# Editing an antibody Fv against a RelE/ParE family toxin

A phenylalanine is the only strand residue in this binding site. The rest is mostly helical, with leucines and other nonpolar side chains set among lysines and acidic residues. The site belongs to a type II toxin-antitoxin system RelE/ParE family toxin from Flavobacteriaceae, and the binder is an antibody Fv.

Target sequence: MSFLMKFSNESKLDLIEANTYYLAVSQELSAKFKLDVSETIDRITMNPEHFLKRYRHIKIVFTKVFPFGVHYLVEGDTVFIQRIMHQKRLYQ

Starting Fv: VH: QVQLVQSGAEVKKPGASVKVSCKASGYLERDAAINWMRQAPGQGLEWMGWINIPTGKTKYADKFQGRVTFTLDTSISTAYMELSRLRSDDTAVYYCAREKLLMFAFDYWGQGTLVTVSS VL: DVVMTQSPLSLPVTLGQPASISCRSSQSFSDRGSKLLIHWYLQKPGQSPQLLIYKLSKRASGVPDRFSGSGSGTDFTLKISRVEAEDVGVYYCMQMLYSPYTFGQGTKLEIK

All structures and changes in binding described here are computed, and none has been confirmed by measurement. The prefixes H: and L: mark the binder's heavy and light chains, and residues without a prefix belong to the target. Numbering is sequential along each chain. Each variant is built on the running best, initially the starting Fv, and compared with it.

## H:p.Phe104Tyr and L:p.Lys58Arg

The variant with H:p.Phe104Tyr and L:p.Lys58Arg is predicted to be affinity-reducing and is set aside. In the starting Fv, H:Phe104 of CDR-H3 rests against Lys34, Leu35 and Ser38, while L:Lys58 of CDR-L2 forms a salt bridge with Asp42. The variant cannot be placed reliably on the target, so its contacts are unknown. Burying a tyrosine hydroxyl beside Leu35 may be costly.

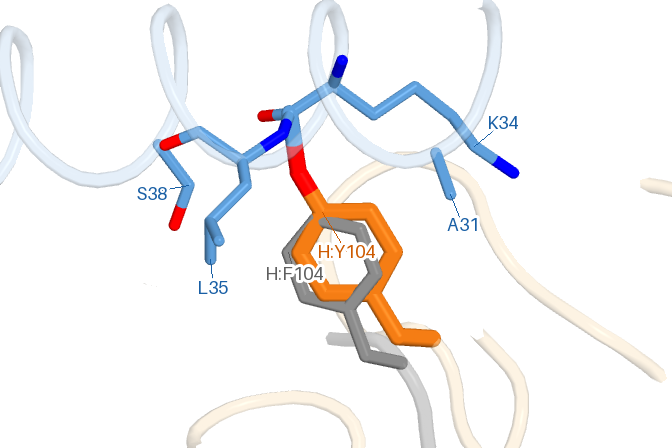
H:p.Phe104Tyr beside Ala31, Lys34, Leu35 and Ser38, with the old side chain gray, the new one orange and target residues blue. Only one of the repeated predictions is pictured each time, with dashes for its possible hydrogen bonds; only those that persist from model to model count as bonds in the text.

## H:p.Phe104Leu and L:p.Gly33Leu

Under H:p.Phe104Leu and L:p.Gly33Leu, predicted affinity goes up. H:Leu104 gives up Ser38 but stays against Lys34 and Leu35. In CDR-L1, where glycine only grazes Leu35 and Glu39, L:Leu33 lies against Lys32 and Leu35. L:Lys55 also reaches Leu35, and L:Leu97 meets Glu28. Fuller burial of Leu35 plausibly explains the gain, and both edits enter the running best.

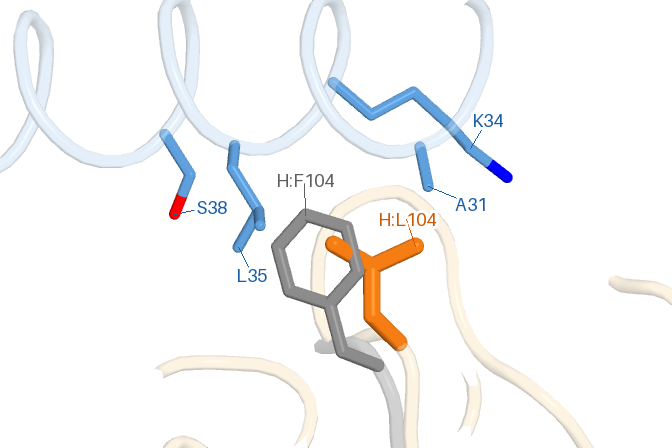
H:p.Phe104Leu beside Ala31, Lys34, Leu35 and Ser38.

## H:p.Asp31Asn and H:p.Leu104Asp

With H:p.Asp31Asn and H:p.Leu104Asp, affinity is expected to decrease sharply, and neither edit is kept. No dependable model of the complex emerges. H:Asp31 only brushes Lys12 in the running best, so the likelier cause is H:Asp104, which would put a charge where leucine covers Leu35.

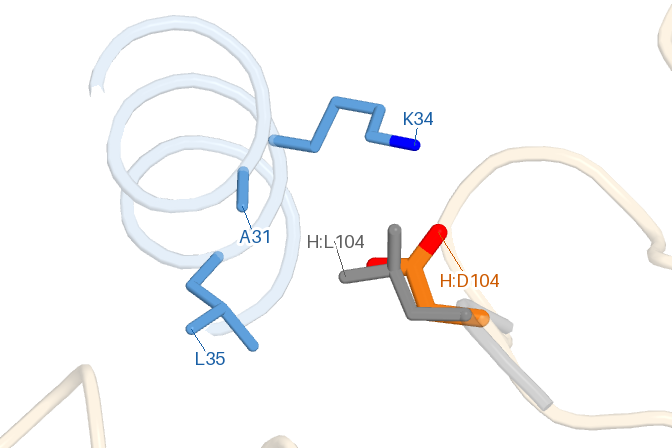
H:p.Leu104Asp beside Ala31, Lys34 and Leu35.

## H:p.Leu102Trp and L:p.Lys58Tyr

The pair H:p.Leu102Trp and L:p.Lys58Tyr appears detrimental to modelled binding and is dropped. H:Leu102 of CDR-H3 nestles among Phe7, Leu15, Lys34, Val37 and Ser38. Tryptophan touches Met5 and Phe7 and has a backbone hydrogen bond to Ser38, but loses the other packing, perhaps because it is too bulky. L:Tyr58 forfeits the salt bridge to Asp42, although L:Lys55 picks one up.

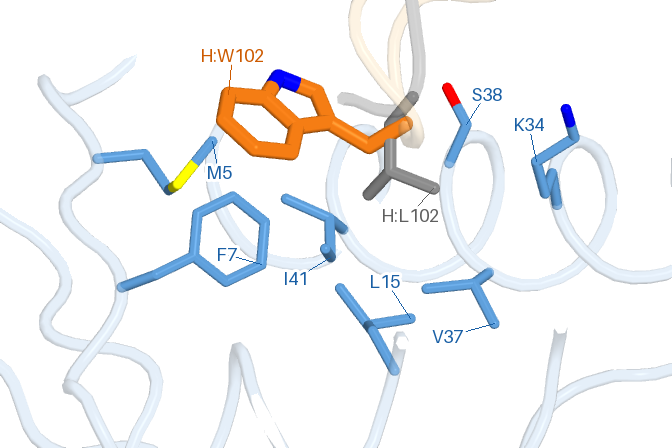
H:p.Leu102Trp among Met5, Phe7, Leu15, Lys34, Val37, Ser38 and Ile41.

## L:p.Leu33Lys and L:p.Leu97His

The prediction classes L:p.Leu33Lys with L:p.Leu97His as strongly affinity-reducing, so the running best stands. Before the edits, L:Leu33 covers Lys32 and Leu35, and L:Leu97 of CDR-L3 touches Glu28. How the variant sits is uncertain, but a lysine could both repel Lys32 and shield Leu35 poorly.

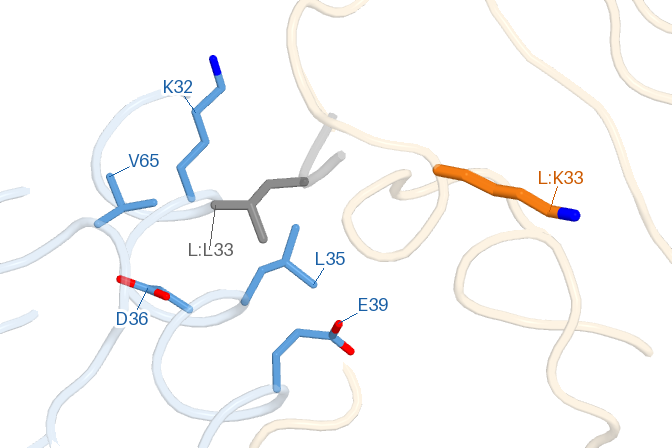
L:p.Leu33Lys, laid onto the earlier design's pose, near Lys32, Leu35, Asp36, Glu39 and Val65.

## L:p.Arg32Leu and L:p.Leu37Val

Under L:p.Arg32Leu and L:p.Leu37Val, computed affinity holds steady, and the edits are not carried forward. The salt bridge from L:Arg32 to Glu39 disappears, and the shorter L:Val37 scarcely reaches Leu35, which leucine contacts. Either these interactions are dispensable, or new packing between H:Thr55 and Thr20 offsets their loss.

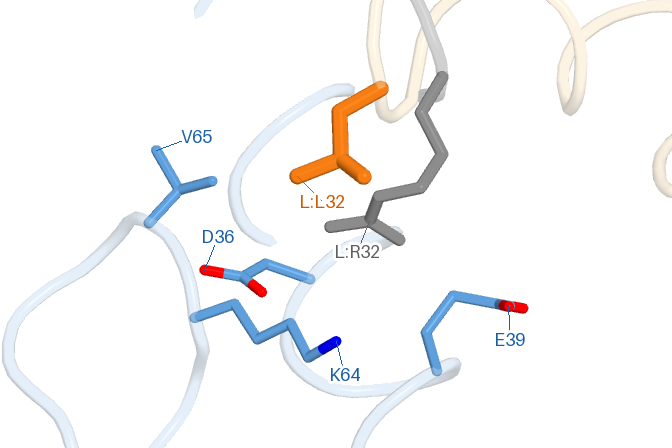
L:p.Arg32Leu near Asp36, Glu39, Lys64 and Val65.

## H:p.Thr55Ile and L:p.Leu97Ile

Given H:p.Thr55Ile and L:p.Leu97Ile, affinity is expected to stay put, and the running best is unchanged. The CDR-H2 edit trades a glancing contact with Ile16 for one with Thr20. L:Ile97 meets Glu28 more loosely than leucine does. Neither isoleucine seems to bury much target surface.

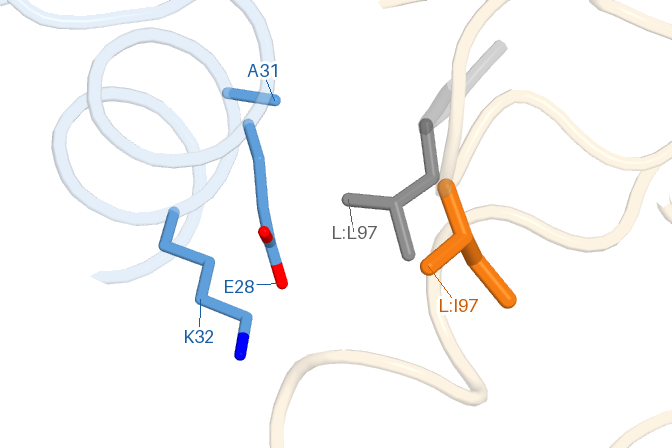
L:p.Leu97Ile beside Glu28, Ala31 and Lys32.

## H:p.Lys59Tyr and L:p.Leu33Trp

Together, H:p.Lys59Tyr and L:p.Leu33Trp appear detrimental to predicted binding and are discarded. H:Tyr59 settles against Gln27, which lysine hardly reaches. L:Trp33 keeps Lys32 and Leu35 and spreads onto Asp36, Glu39 and Val65. This extra packing does not explain the loss, but L:Arg32 now lies near Lys64, and their like charges may repel.

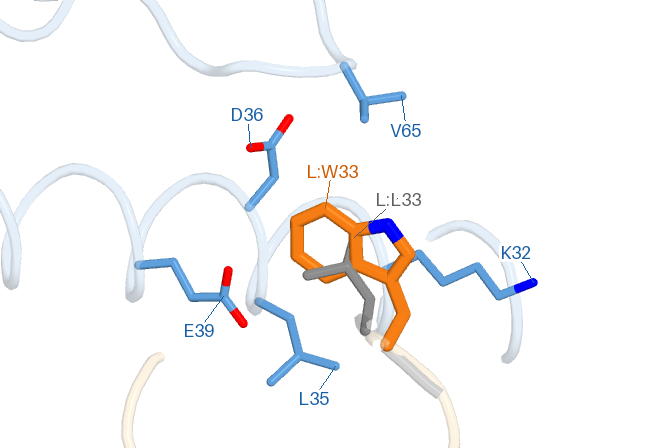
L:p.Leu33Trp among Lys32, Leu35, Asp36, Glu39 and Val65.

## L:p.Ser34Leu and L:p.Leu97Ile

The variant with L:p.Ser34Leu and L:p.Leu97Ile is computed to be affinity-neutral and is not retained. Where serine only skims Lys32, L:Leu34 leans on Glu28 and Lys32. However, L:Ile97 loses its hold on Glu28, and L:Lys55 leaves Leu35. The gains and losses may cancel.

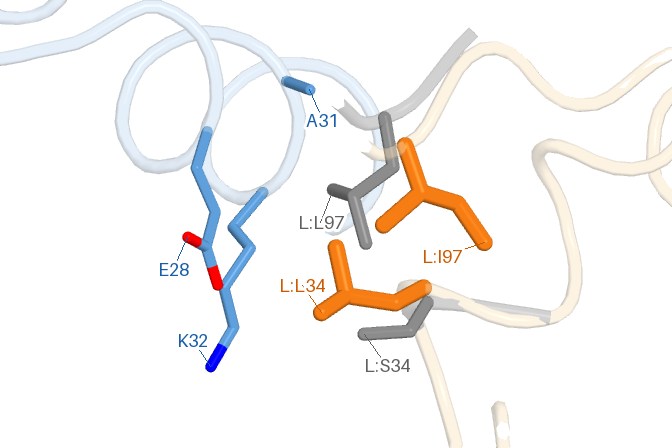
L:p.Ser34Leu and L:p.Leu97Ile beside Glu28, Ala31 and Lys32.

## H:p.Arg30Ile and L:p.Leu37Ala

Under H:p.Arg30Ile and L:p.Leu37Ala, predicted affinity rises, and this variant becomes the running best. The edited residues' own contacts explain little: the CDR-H1 edit swaps a faint touch on Leu13 for one on Lys12, and L:Ala37 largely withdraws from Leu35. The benefit may be indirect, since H:Leu104 now reaches Ala31, while L:Arg32 forms a salt bridge with Asp36 and lies along Lys64.

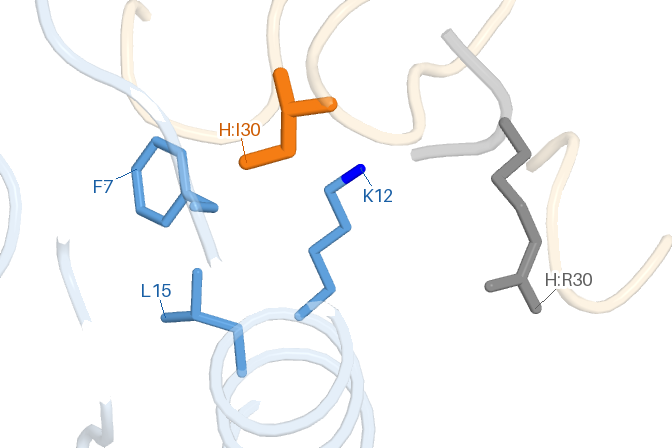
H:p.Arg30Ile near Phe7, Lys12 and Leu15, with the old binder laid onto the new pose.

## L:p.Leu33Glu and L:p.Leu36Met

With L:p.Leu33Glu and L:p.Leu36Met, affinity is expected to fall steeply, and both edits are rejected. In the running best, L:Leu33 now spans Lys32, Leu35, Asp36 and Val65. Glutamate loses the nonpolar partners Leu35 and Val65 and brings its negative charge close to Asp36, a likely penalty. L:Met36 keeps Leu35 but loses Glu39, whose salt bridge passes from L:Lys55 to L:Arg32.

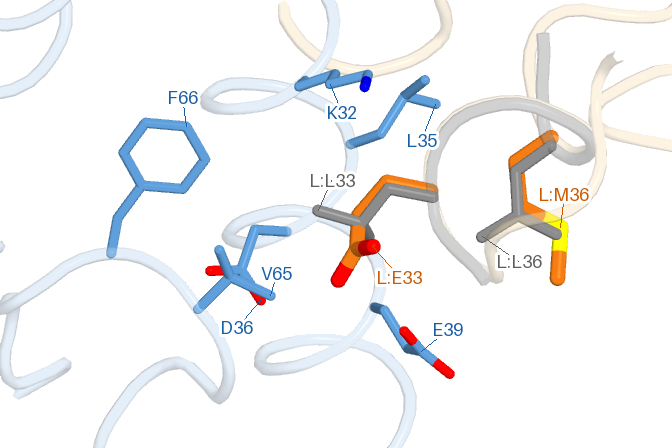
L:p.Leu33Glu and L:p.Leu36Met among Lys32, Leu35, Asp36, Glu39, Val65 and Phe66.

## L:p.Asp31Pro and L:p.Ser99Gly

The combination of L:p.Asp31Pro and L:p.Ser99Gly appears highly detrimental to modelled binding and is left behind. L:Asp31 pairs with Lys32 in the running best, and L:Ser99 touches Gln27. The variant has no trustworthy bound structure, but proline cannot make that salt bridge, and either edit could alter the shape of its loop.

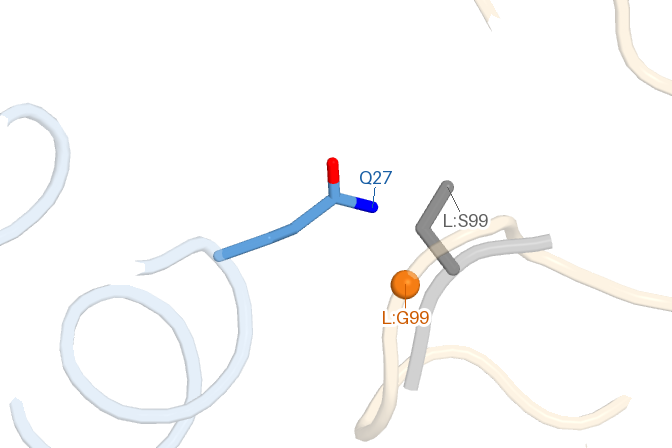
L:p.Ser99Gly beside Gln27.

## H:p.Pro54Gly and H:p.Lys57Leu

The prediction classes H:p.Pro54Gly with H:p.Lys57Leu as affinity-enhancing, and both edits join the running best. Glycine gives up most of proline's contact with Ile16, and H:Leu57 just grazes Thr20, replacing a lysine with no stable target partner. H:Leu101 also loses Leu15 and Lys34. These contacts do not account for the gain, though a more relaxed CDR-H2 is one possibility.

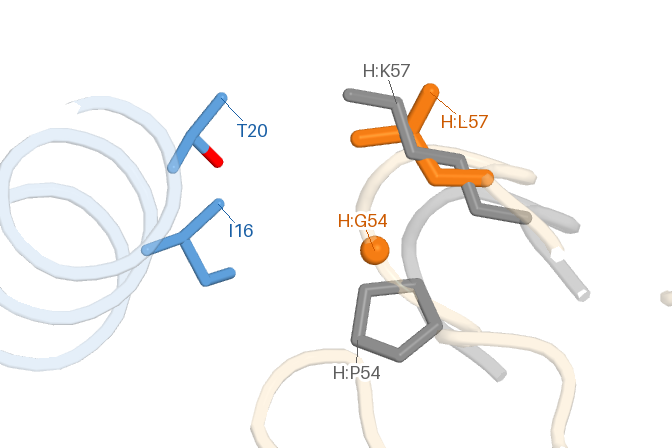
H:p.Pro54Gly and H:p.Lys57Leu near Ile16 and Thr20.

## L:p.Asp31Glu and L:p.Lys55Thr

Under L:p.Asp31Glu and L:p.Lys55Thr, computed affinity drops sharply, and the running best stands. Despite keeping the charge, the longer L:Glu31 fails to pair with Lys32. L:Thr55 loses everything lysine supplies: packing against Leu35 and Glu39, a hydrogen bond to Ser38, and salt bridges to Glu39 and Asp42.

Elsewhere, H:Leu102 loses its backbone hydrogen bond to Ser38, H:Leu104 leaves Ala31, and L:Leu33 leaves Leu35. Packing gained by H:Leu101 and L:Arg32 apparently cannot compensate.

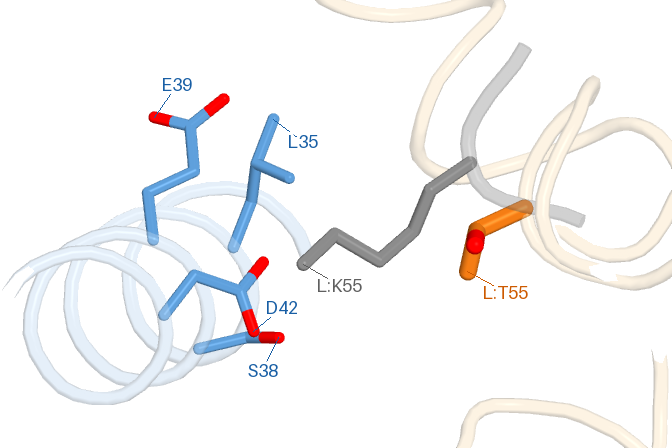
L:p.Lys55Thr beside Leu35, Ser38, Glu39 and Asp42.

## H:p.Trp50Thr and L:p.Lys55His

Given H:p.Trp50Thr and L:p.Lys55His, affinity is expected to stay about level, and neither edit is adopted. H:Thr50 loses tryptophan's contact with Leu23, H:Leu104 leaves Lys34, and L:His55 retains only Leu35, while L:Arg32 takes up a salt bridge with Glu39. The polar contacts of L:Lys55 thus seem replaceable. The preceding variant's loss may owe more to removing L:Asp31 or disturbing the packing around Leu35.

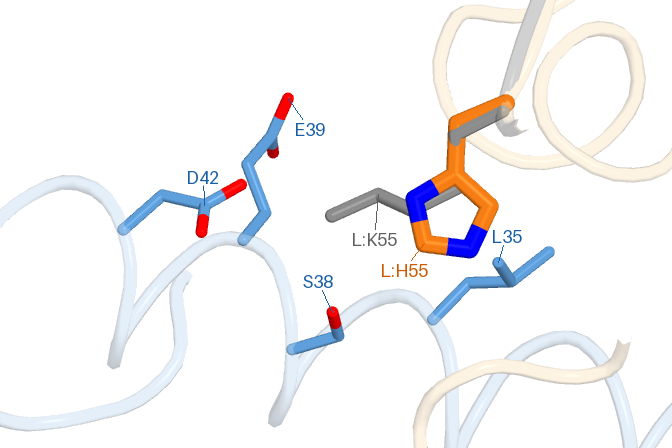
L:p.Lys55His beside Leu35, Ser38, Glu39 and Asp42.

## The resulting Fv

The overall best carries H:p.Arg30Ile, H:p.Pro54Gly, H:p.Lys57Leu, H:p.Phe104Leu, L:p.Gly33Leu and L:p.Leu37Ala. It is predicted to bind far better than the starting Fv, and its interface is modelled with confidence.

Final Fv: VH: QVQLVQSGAEVKKPGASVKVSCKASGYLEIDAAINWMRQAPGQGLEWMGWINIGTGLTKYADKFQGRVTFTLDTSISTAYMELSRLRSDDTAVYYCAREKLLMLAFDYWGQGTLVTVSS VL: DVVMTQSPLSLPVTLGQPASISCRSSQSFSDRLSKLAIHWYLQKPGQSPQLLIYKLSKRASGVPDRFSGSGSGTDFTLKISRVEAEDVGVYYCMQMLYSPYTFGQGTKLEIK

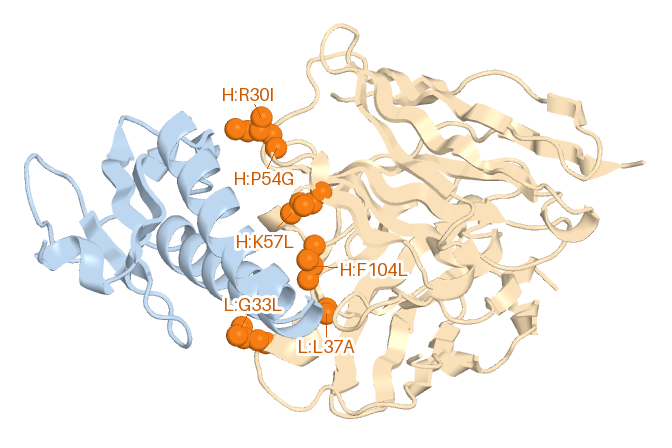
The whole final complex, with the target pale blue, the binder pale orange and side chains that differ from the start as orange spheres.

## What this target wants from a binder

Because the edits come in pairs, preferences at single positions are inferences. The predictions chiefly favor medium-sized aliphatic side chains. H:Leu104, L:Leu33 and L:Leu36 surround Leu35, while H:Leu102 fits among Phe7, Leu15, Lys34 and Val37. In the final model, H:Ile30 also rests against Lys12, Leu13 and Ile16.

Around this core, the predictions favor complementary charges, especially the short L:Asp31 opposite Lys32. L:Arg32, L:Lys55 and L:Lys58 face the acidic run of Asp36, Glu39 and Asp42, although variants with L:Leu32 or L:His55 are tolerated. H:Glu99 pairs with Lys34, and CDR-L3 covers Gln27 and Glu28. Small residues are compatible with the interface at H:54 and L:37.

The predictions disfavor charged or aromatic side chains at H:104 and L:33, tryptophan at H:102, and replacement of L:Asp31 or L:Lys58. They favor side chains matched to their surroundings in size and charge over those that simply touch more of the target.